Biochemist: This site on a plant dirigent protein mixes greasy side chains with charged ones and exposed loop backbone. How does a nanobody cover the oily parts without stranding polar groups away from water?

The target sequence: MTPSISATHFLFLLLILSSSIAYSQQDEAFFVKKSMDKKLLGLETEQLSHLRLYWHDVLSGENPTSIEIVPPISDKFISGFGYIRMIDNALTEEQDRSSKLLGRAQGLYASASQDKVALLMAMNFVFTSGKYNGSSISLYGRNPWLENVRELSVIGGSGLFRFARGYATLHTVEIDIAKGNAVVEYNIYIFHYADSIALF

The starting nanobody, numbered sequentially along the chain: EVKLVESGGGLVQPGGSLRLSCAASGSKYRMAFMGWYRQTPGKQRDLVADIMIDGTTKYGDSVKGRFTISRDNTKNTVYLQMNSLKPEDTAVYYCYGFTNVFKLYWGQGTQVTVSS

Predicted complex (target, then binder):
Amino acid sequence: MTPSISATHFLFLLLILSSSIAYSQQDEAFFVKKSMDKKLLGLETEQLSHLRLYWHDVLSGENPTSIEIVPPISDKFISGFGYIRMIDNALTEEQDRSSKLLGRAQGLYASASQDKVALLMAMNFVFTSGKYNGSSISLYGRNPWLENVRELSVIGGSGLFRFARGYATLHTVEIDIAKGNAVVEYNIYIFHYADSIALF
Amino acid sequence: EVKLVESGGGLVQPGGSLRLSCAASGSKYRMAFMGWYRQTPGKQRDLVADIMIDGTTKYGDSVKGRFTISRDNTKNTVYLQMNSLKPEDTAVYYCYGFTNVFKLYWGQGTQVTVSS
Repeated sequence: MTPSISATHFLFLLLILSSSIAYSQQDEAFFVKKSMDKKLLGLETEQLSHLRLYWHDVLSGENPTSIEIVPPISDKFISGFGYIRMIDNALTEEQDRSSKLLGRAQGLYASASQDKVALLMAMNFVFTSGKYNGSSISLYGRNPWLENVRELSVIGGSGLFRFARGYATLHTVEIDIAKGNAVVEYNIYIFHYADSIALF
Repeated sequence: EVKLVESGGGLVQPGGSLRLSCAASGSKYRMAFMGWYRQTPGKQRDLVADIMIDGTTKYGDSVKGRFTISRDNTKNTVYLQMNSLKPEDTAVYYCYGFTNVFKLYWGQGTQVTVSS
């Protein structure tokens, strides 16, 4: 290289180098958008809310809301390991099934232990009335349903419950064995943003 | 094959006592609930009492304080002690078992008759 590089060649090399750096930065930022302002999304003030509602598991009859999709392997596991039911269960304001419908619990539960009676619960509680209409919370966890009180996690939500977290306690308050129906009281404790708004 | 076999029914005078037993056999699954329903002709079965594997009990309103349910989990057997029997307790008493995989089984029933 000669020691007499013209100013034009040097500026051209700087422009090429600058373009390469800009391309690299653009590529890394392509899927990462700019930081968002939490204030504009209403994400400044959390509140702790307590929801009490009643979950209705209808296993039989004319219109079941809980259906078996994978039968147990009866000759291998006394726990019923691998058993799965799909659910679309009513959520009501009171234990009485005719009380106000708040929404539906939609998801599945499965026997997820080889040697213990415990269900994996994976559900969305989708609200269909009141101020939370169209919002949901996601519940996930281990339900040893033969125990008196059980706990699940609130792992998220949608709409007004975006970024929600918390837990729920479960207590079976009614079983009609002749019809295979169960009613479970949920007490759900949710941290969520008080002024959350559903953008986009 | 799962079988539920009731015993201990019969004829008794008002104010008398009976003890029902029901043994479950052939189930590979735990009986999450065991209990008793009763039925009079032309009517639906009504809950008398049931008991969870952990000992938690539930009673029908008409039998509270008079009937006592218990179970022996090692024998898969449920018992119903019926005291202070009344003519309106006359019915066929059906044992039931409900498994941890949500299978419901019924016994054949045993007649209880309360008559002077």

Structural biologist: Its CDR loops do most of the contacting. Every structure and effect here is computed by prediction, and none is measured. Each mutant is compared with the parent, meaning the best design so far.

Biochemist: What happens with N100Y and V101M in the binder's CDR3?

Structural biologist: Predicted binding is weaker. Asn100 hydrogen-bonds to the backbone of target Ile78, whereas tyrosine only rests against Ile78, Val117 and Leu146. Met101 adds a backbone hydrogen bond to target Tyr83, but binder Tyr29 and Ala32 lose contacts. Crowding may be responsible, though neither substitution can be singled out. The parent stays.

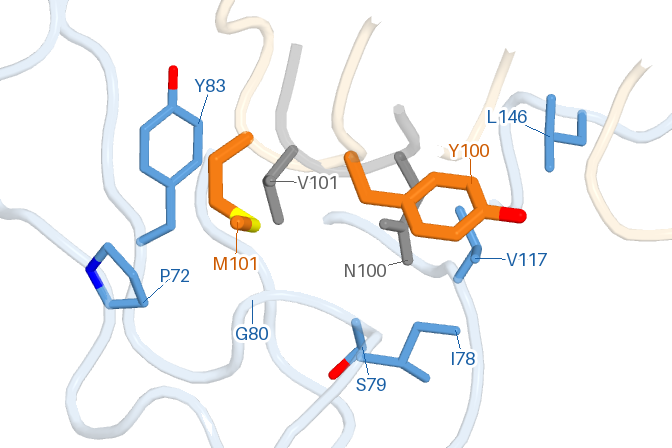
N100Y and V101M near target Ile78, Tyr83, Val117 and Leu146, with old side chains gray, new ones orange and target residues blue. Each close-up shows one of several predicted models, with close polar atoms joined by dashes; the text follows the consensus of the predictions, so the two can differ.

Biochemist: And F102N, also in CDR3?

Structural biologist: The modelled interface deteriorates, so phenylalanine stays. Its ring lies against target Tyr83, Arg85, Tyr109 and Trp145. Asparagine touches Leu59 and hydrogen-bonds to Tyr83 but gives up the rest, probably a poor trade in such an aromatic pocket.

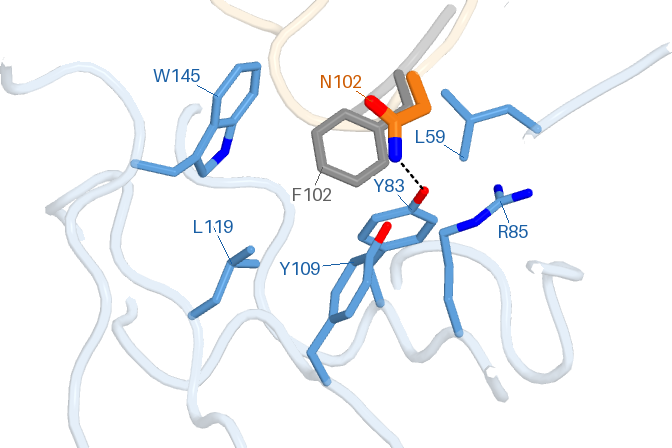
F102N with target Leu59, Tyr83, Arg85, Tyr109 and Trp145.

Biochemist: What about Y29F in CDR1?

Structural biologist: The modelled interaction gets stronger, and this mutant becomes the parent. The ring keeps target Pro72, Ile78 and Gly80 and adds Asp75, while losing tyrosine's hydrogen bond to the Ser74 backbone. Binder Arg30 now meets Ile78, and Asn100 bonds to the target's Ser79 backbone. The gain may come from these neighbours settling in.

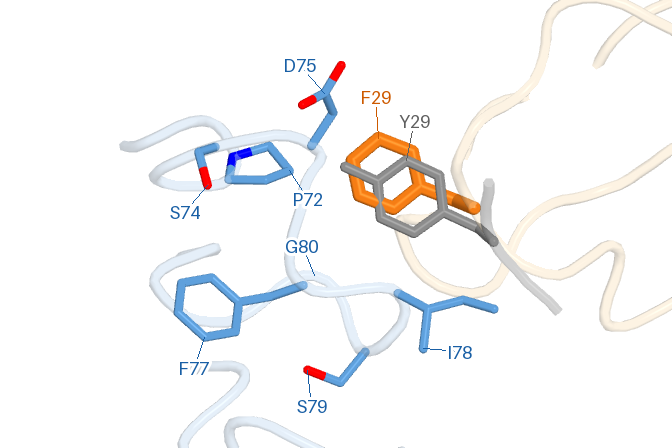
Y29F beside target Pro72, Ser74, Asp75, Ile78 and Gly80.

Biochemist: How does F102D fare?

Structural biologist: Predicted binding weakens, and the parent is unchanged. Like asparagine, aspartate touches target Leu59 and hydrogen-bonds to Tyr83, but abandons Tyr109 and Trp145. It forms no salt bridge with Arg85, so there seems little to repay moving a charge out of water.

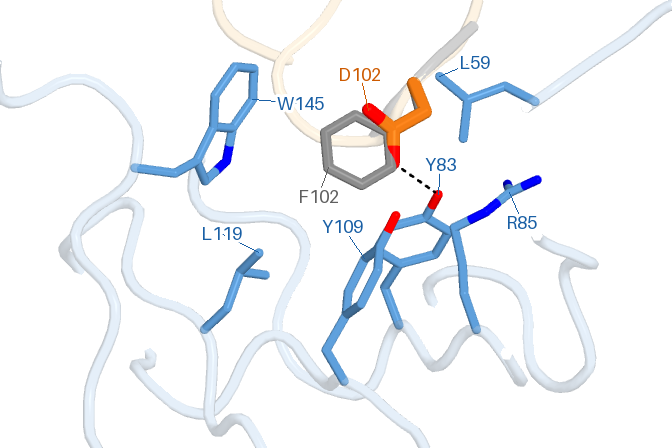
F102D with target Leu59, Tyr83, Arg85, Tyr109 and Trp145.

Biochemist: Take D50N in CDR2 together with N100W.

Structural biologist: The modelled interaction gets much weaker, and both are dropped. Binder residue 50 has no lasting target contact in either form. Trp100 touches target Ile78, Val117 and Leu146 but forfeits the bonds to the Ile78 and Ser79 backbone. Binder Lys103 also loses its salt bridge to target Glu68, and Lys58 its bond to the Ile175 backbone. The echo of Tyr100 suggests that bulk fits badly, although D50N could contribute.

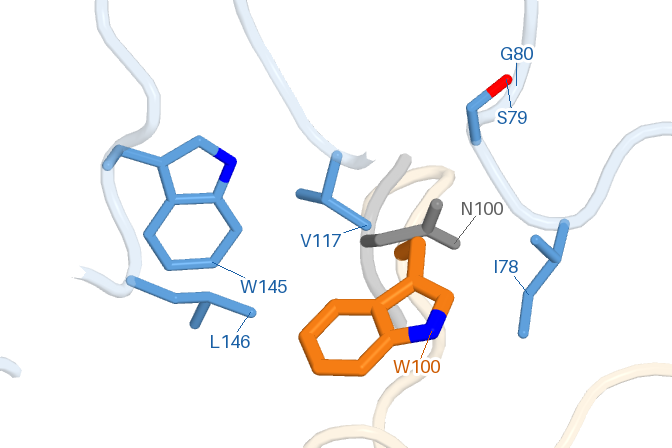
N100W near target Ile78, Ser79, Val117 and Leu146.

Biochemist: What does R30L do in CDR1?

Structural biologist: It improves the modelled interface and is carried forward. Arginine lies against target Ile78 and Val117, while leucine touches only Ile78. Binder Phe102 also gains target Leu59. Plausibly, a plain hydrocarbon suits this greasy spot better than a charged side chain with no salt bridge.

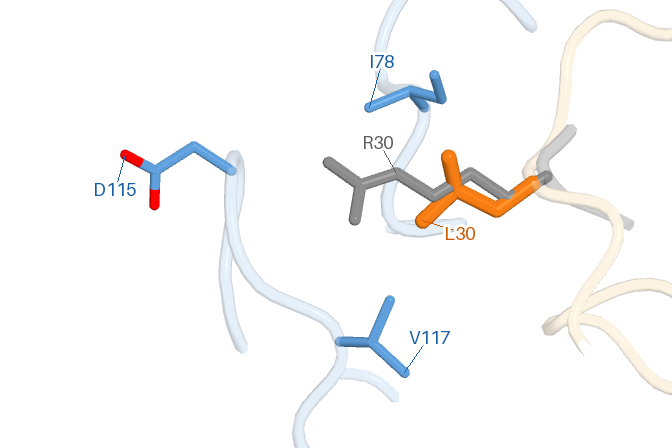
R30L with target Ile78, Asp115 and Val117.

Biochemist: And K103G in CDR3?

Structural biologist: Predicted binding is far weaker, so lysine stays. The salt bridge to target Glu68 vanishes, and glycine makes no lasting contact. Binder Asn100 and Val101 lose their bonds to target Ser79 and Tyr83, and Phe102 loses Leu59. I infer that removing the charge pair and adding backbone flexibility unsettles the loop.

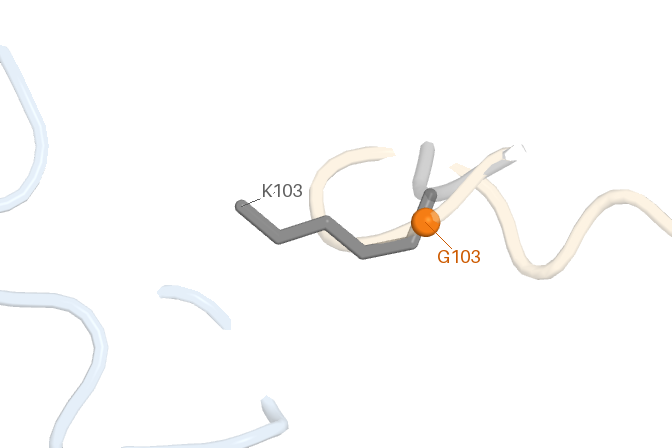
K103G, with the old binder laid onto the new pose and no target residue close enough to draw.

Biochemist: What about K28H in CDR1 with F102L?

Structural biologist: Predicted binding is essentially unchanged, and the parent stands. His28 replaces a salt bridge to target Asp75 with a hydrogen bond. Leu102 keeps target Leu59, Tyr109 and Trp145 but loses Tyr83 and Arg85. That pocket may need hydrophobic bulk more than a ring, though the substitutions could offset each other.

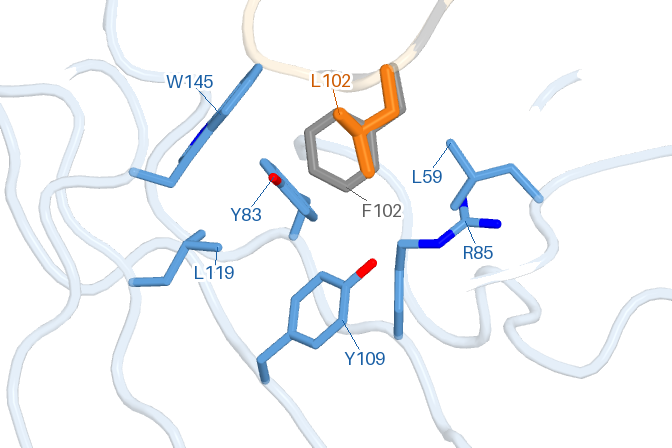
F102L among target Leu59, Tyr83, Arg85, Tyr109 and Trp145.

Biochemist: How about A32L in CDR1 with N100S?

Structural biologist: Predicted binding is stronger, giving a new parent. Leu32 keeps alanine's contacts with target Trp145 and Leu146 and extends to Val117. Ser100 leaves Val117 but still bonds to the Ile78 and Ser79 backbone. Binder Leu30 also gains a backbone-to-backbone hydrogen bond with Ile78. The pair seems to divide the work, leucine covering the hydrophobic patch and serine satisfying the loop, so the credit is shared.

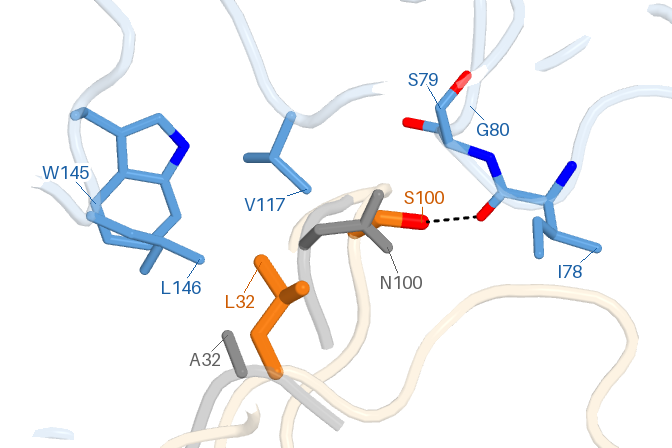
A32L and N100S with target Ile78, Ser79, Val117, Trp145 and Leu146.

Biochemist: And K28N alone?

Structural biologist: The modelled interaction holds about level, and lysine is retained. Asparagine, like histidine, hydrogen-bonds to target Asp75 in place of the salt bridge. A neutral polar partner appears sufficient here.

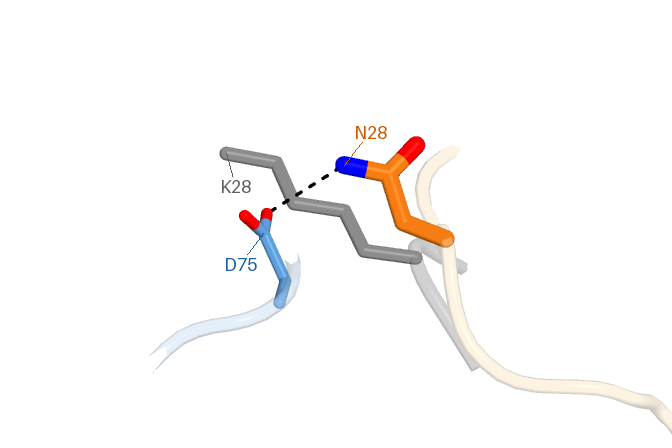
K28N beside target Asp75.

Biochemist: What comes of F29K with F102L?

Structural biologist: The modelled interface deteriorates sharply, and neither is kept. Lys29 forms a salt bridge with target Asp75 but leaves Pro72, Ile78 and Gly80, and binder Leu30 loses its backbone bond to Ile78. Leu102 retains the phenylalanine's contacts apart from target Arg85. Since F102L was tolerated alongside K28H, losing the ring at 29 is the likelier cause.

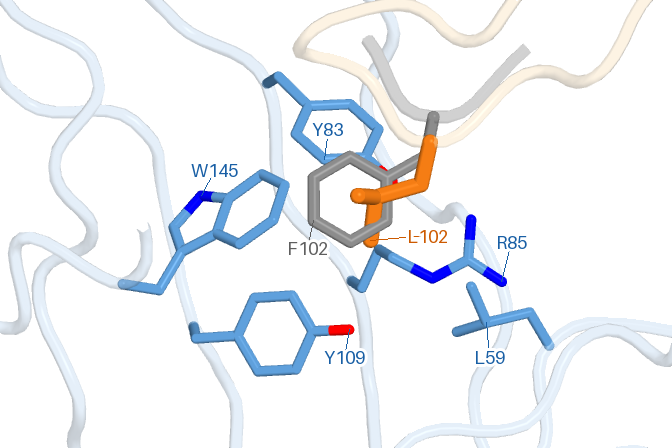
F102L with target Leu59, Tyr83, Arg85, Tyr109 and Trp145.

Biochemist: What about Y96I and L104A, both in CDR3?

Structural biologist: The modelled interaction strengthens, and both enter the parent. Tyr96 touches target Ile177, whereas isoleucine reaches Ala178 too. Ala104 only grazes those residues, which leucine had covered. Binder Asp50 gains target Ile177 and Phe98 gains Gly180, while Phe102 loses Arg85. Smaller side chains may let this target loop nestle closer, but their separate effects are unknown.

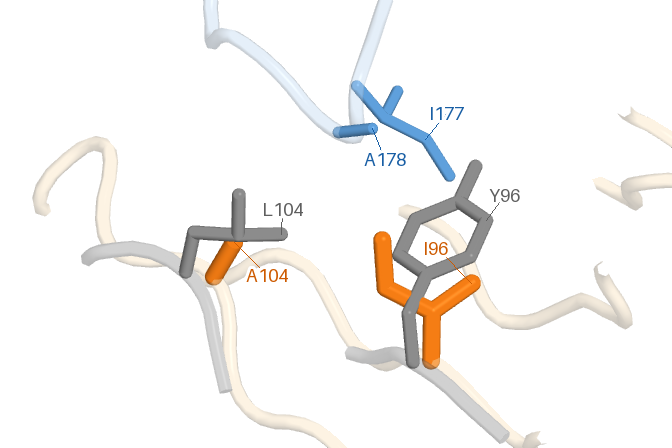
Y96I and L104A beside target Ile177 and Ala178.

Biochemist: And I96D?

Structural biologist: Predicted binding becomes weaker, so isoleucine stays. Aspartate scarcely reaches target Ile177 and loses Ala178. The new contacts of binder Asp50 and Phe98 disappear, as does Lys58's bond to the target's Ile175 backbone. A carboxylate probably sits poorly against these nonpolar side chains.

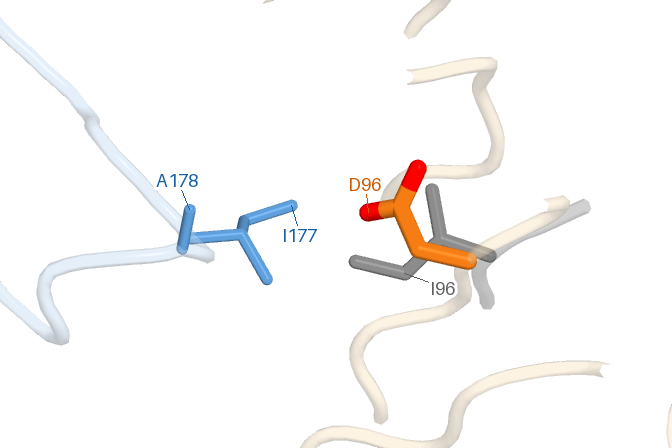
I96D beside target Ile177 and Ala178.

Biochemist: How does F33V in CDR1 turn out?

Structural biologist: The modelled interaction gets weaker, and the parent stands. Phenylalanine spans target Trp145, Leu146, Ile175 and Ile177, while valine touches only Ile177. It is hydrophobic too, but apparently too short to bridge these patches.

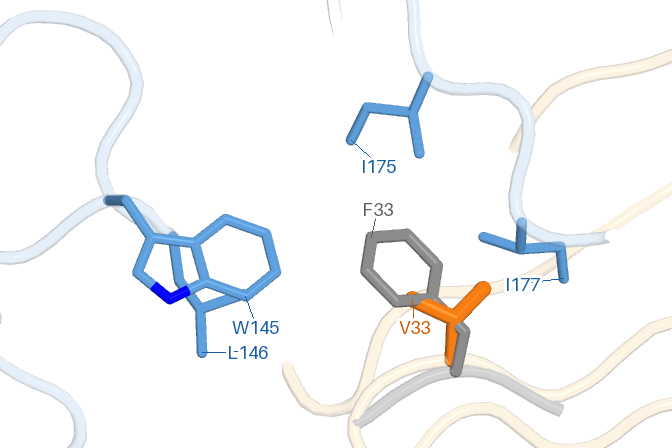
F33V with target Trp145, Leu146, Ile175 and Ile177.

Biochemist: What about the reversion F29Y?

Structural biologist: Predicted binding stays about the same, and phenylalanine is kept. Both rings contact target Pro72, Asp75, Ile78 and Gly80, though binder Val101 stops resting against target Tyr83. The hydroxyl is therefore not inherently unfavorable, and the contacts don't settle why removing it helped earlier.

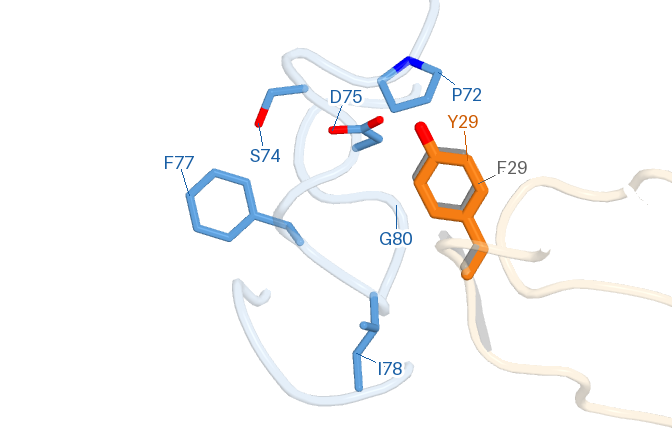
F29Y beside target Pro72, Asp75, Ile78 and Gly80.

Biochemist: Which design is best overall?

Structural biologist: The one carrying Y29F, R30L, A32L, Y96I, N100S and L104A. Its predicted binding is far stronger than the starting design's, and the interface is modelled with confidence.

Its sequence: EVKLVESGGGLVQPGGSLRLSCAASGSKFLMLFMGWYRQTPGKQRDLVADIMIDGTTKYGDSVKGRFTISRDNTKNTVYLQMNSLKPEDTAVYYCIGFTSVFKAYWGQGTQVTVSS

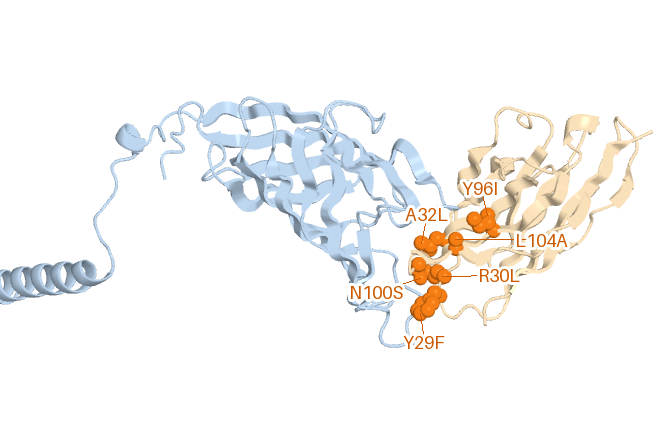
The whole final complex, with the target pale blue, the binder pale orange and side chains that differ from the start as orange spheres.

Biochemist: So what does this target want from a binder?

Structural biologist: The predictions favor hydrophobic coverage with well-placed polar anchors. In the binder's CDR1, that means an aromatic ring at 29 against target Pro72 and Ile78, leucine at 30, and a large hydrophobe at 33 spanning Trp145 to Ile177. In CDR3, they favor a sizeable hydrophobe at 102 against target Tyr109 and Trp145, and lysine at 103 for Glu68. Supported as pairs are binder Leu32 with a small hydrogen-bonding residue at 100, and Ile96 with Ala104. Binder position 28 tolerates different polar partners for target Asp75.

They disfavor small polar residues at binder position 102, aspartate at 96, valine at 33 and glycine at 103, and probably also lysine at 29 and bulky rings at 100. Here, a new hydrogen bond or salt bridge is not predicted to make up for abandoning a hydrophobic patch.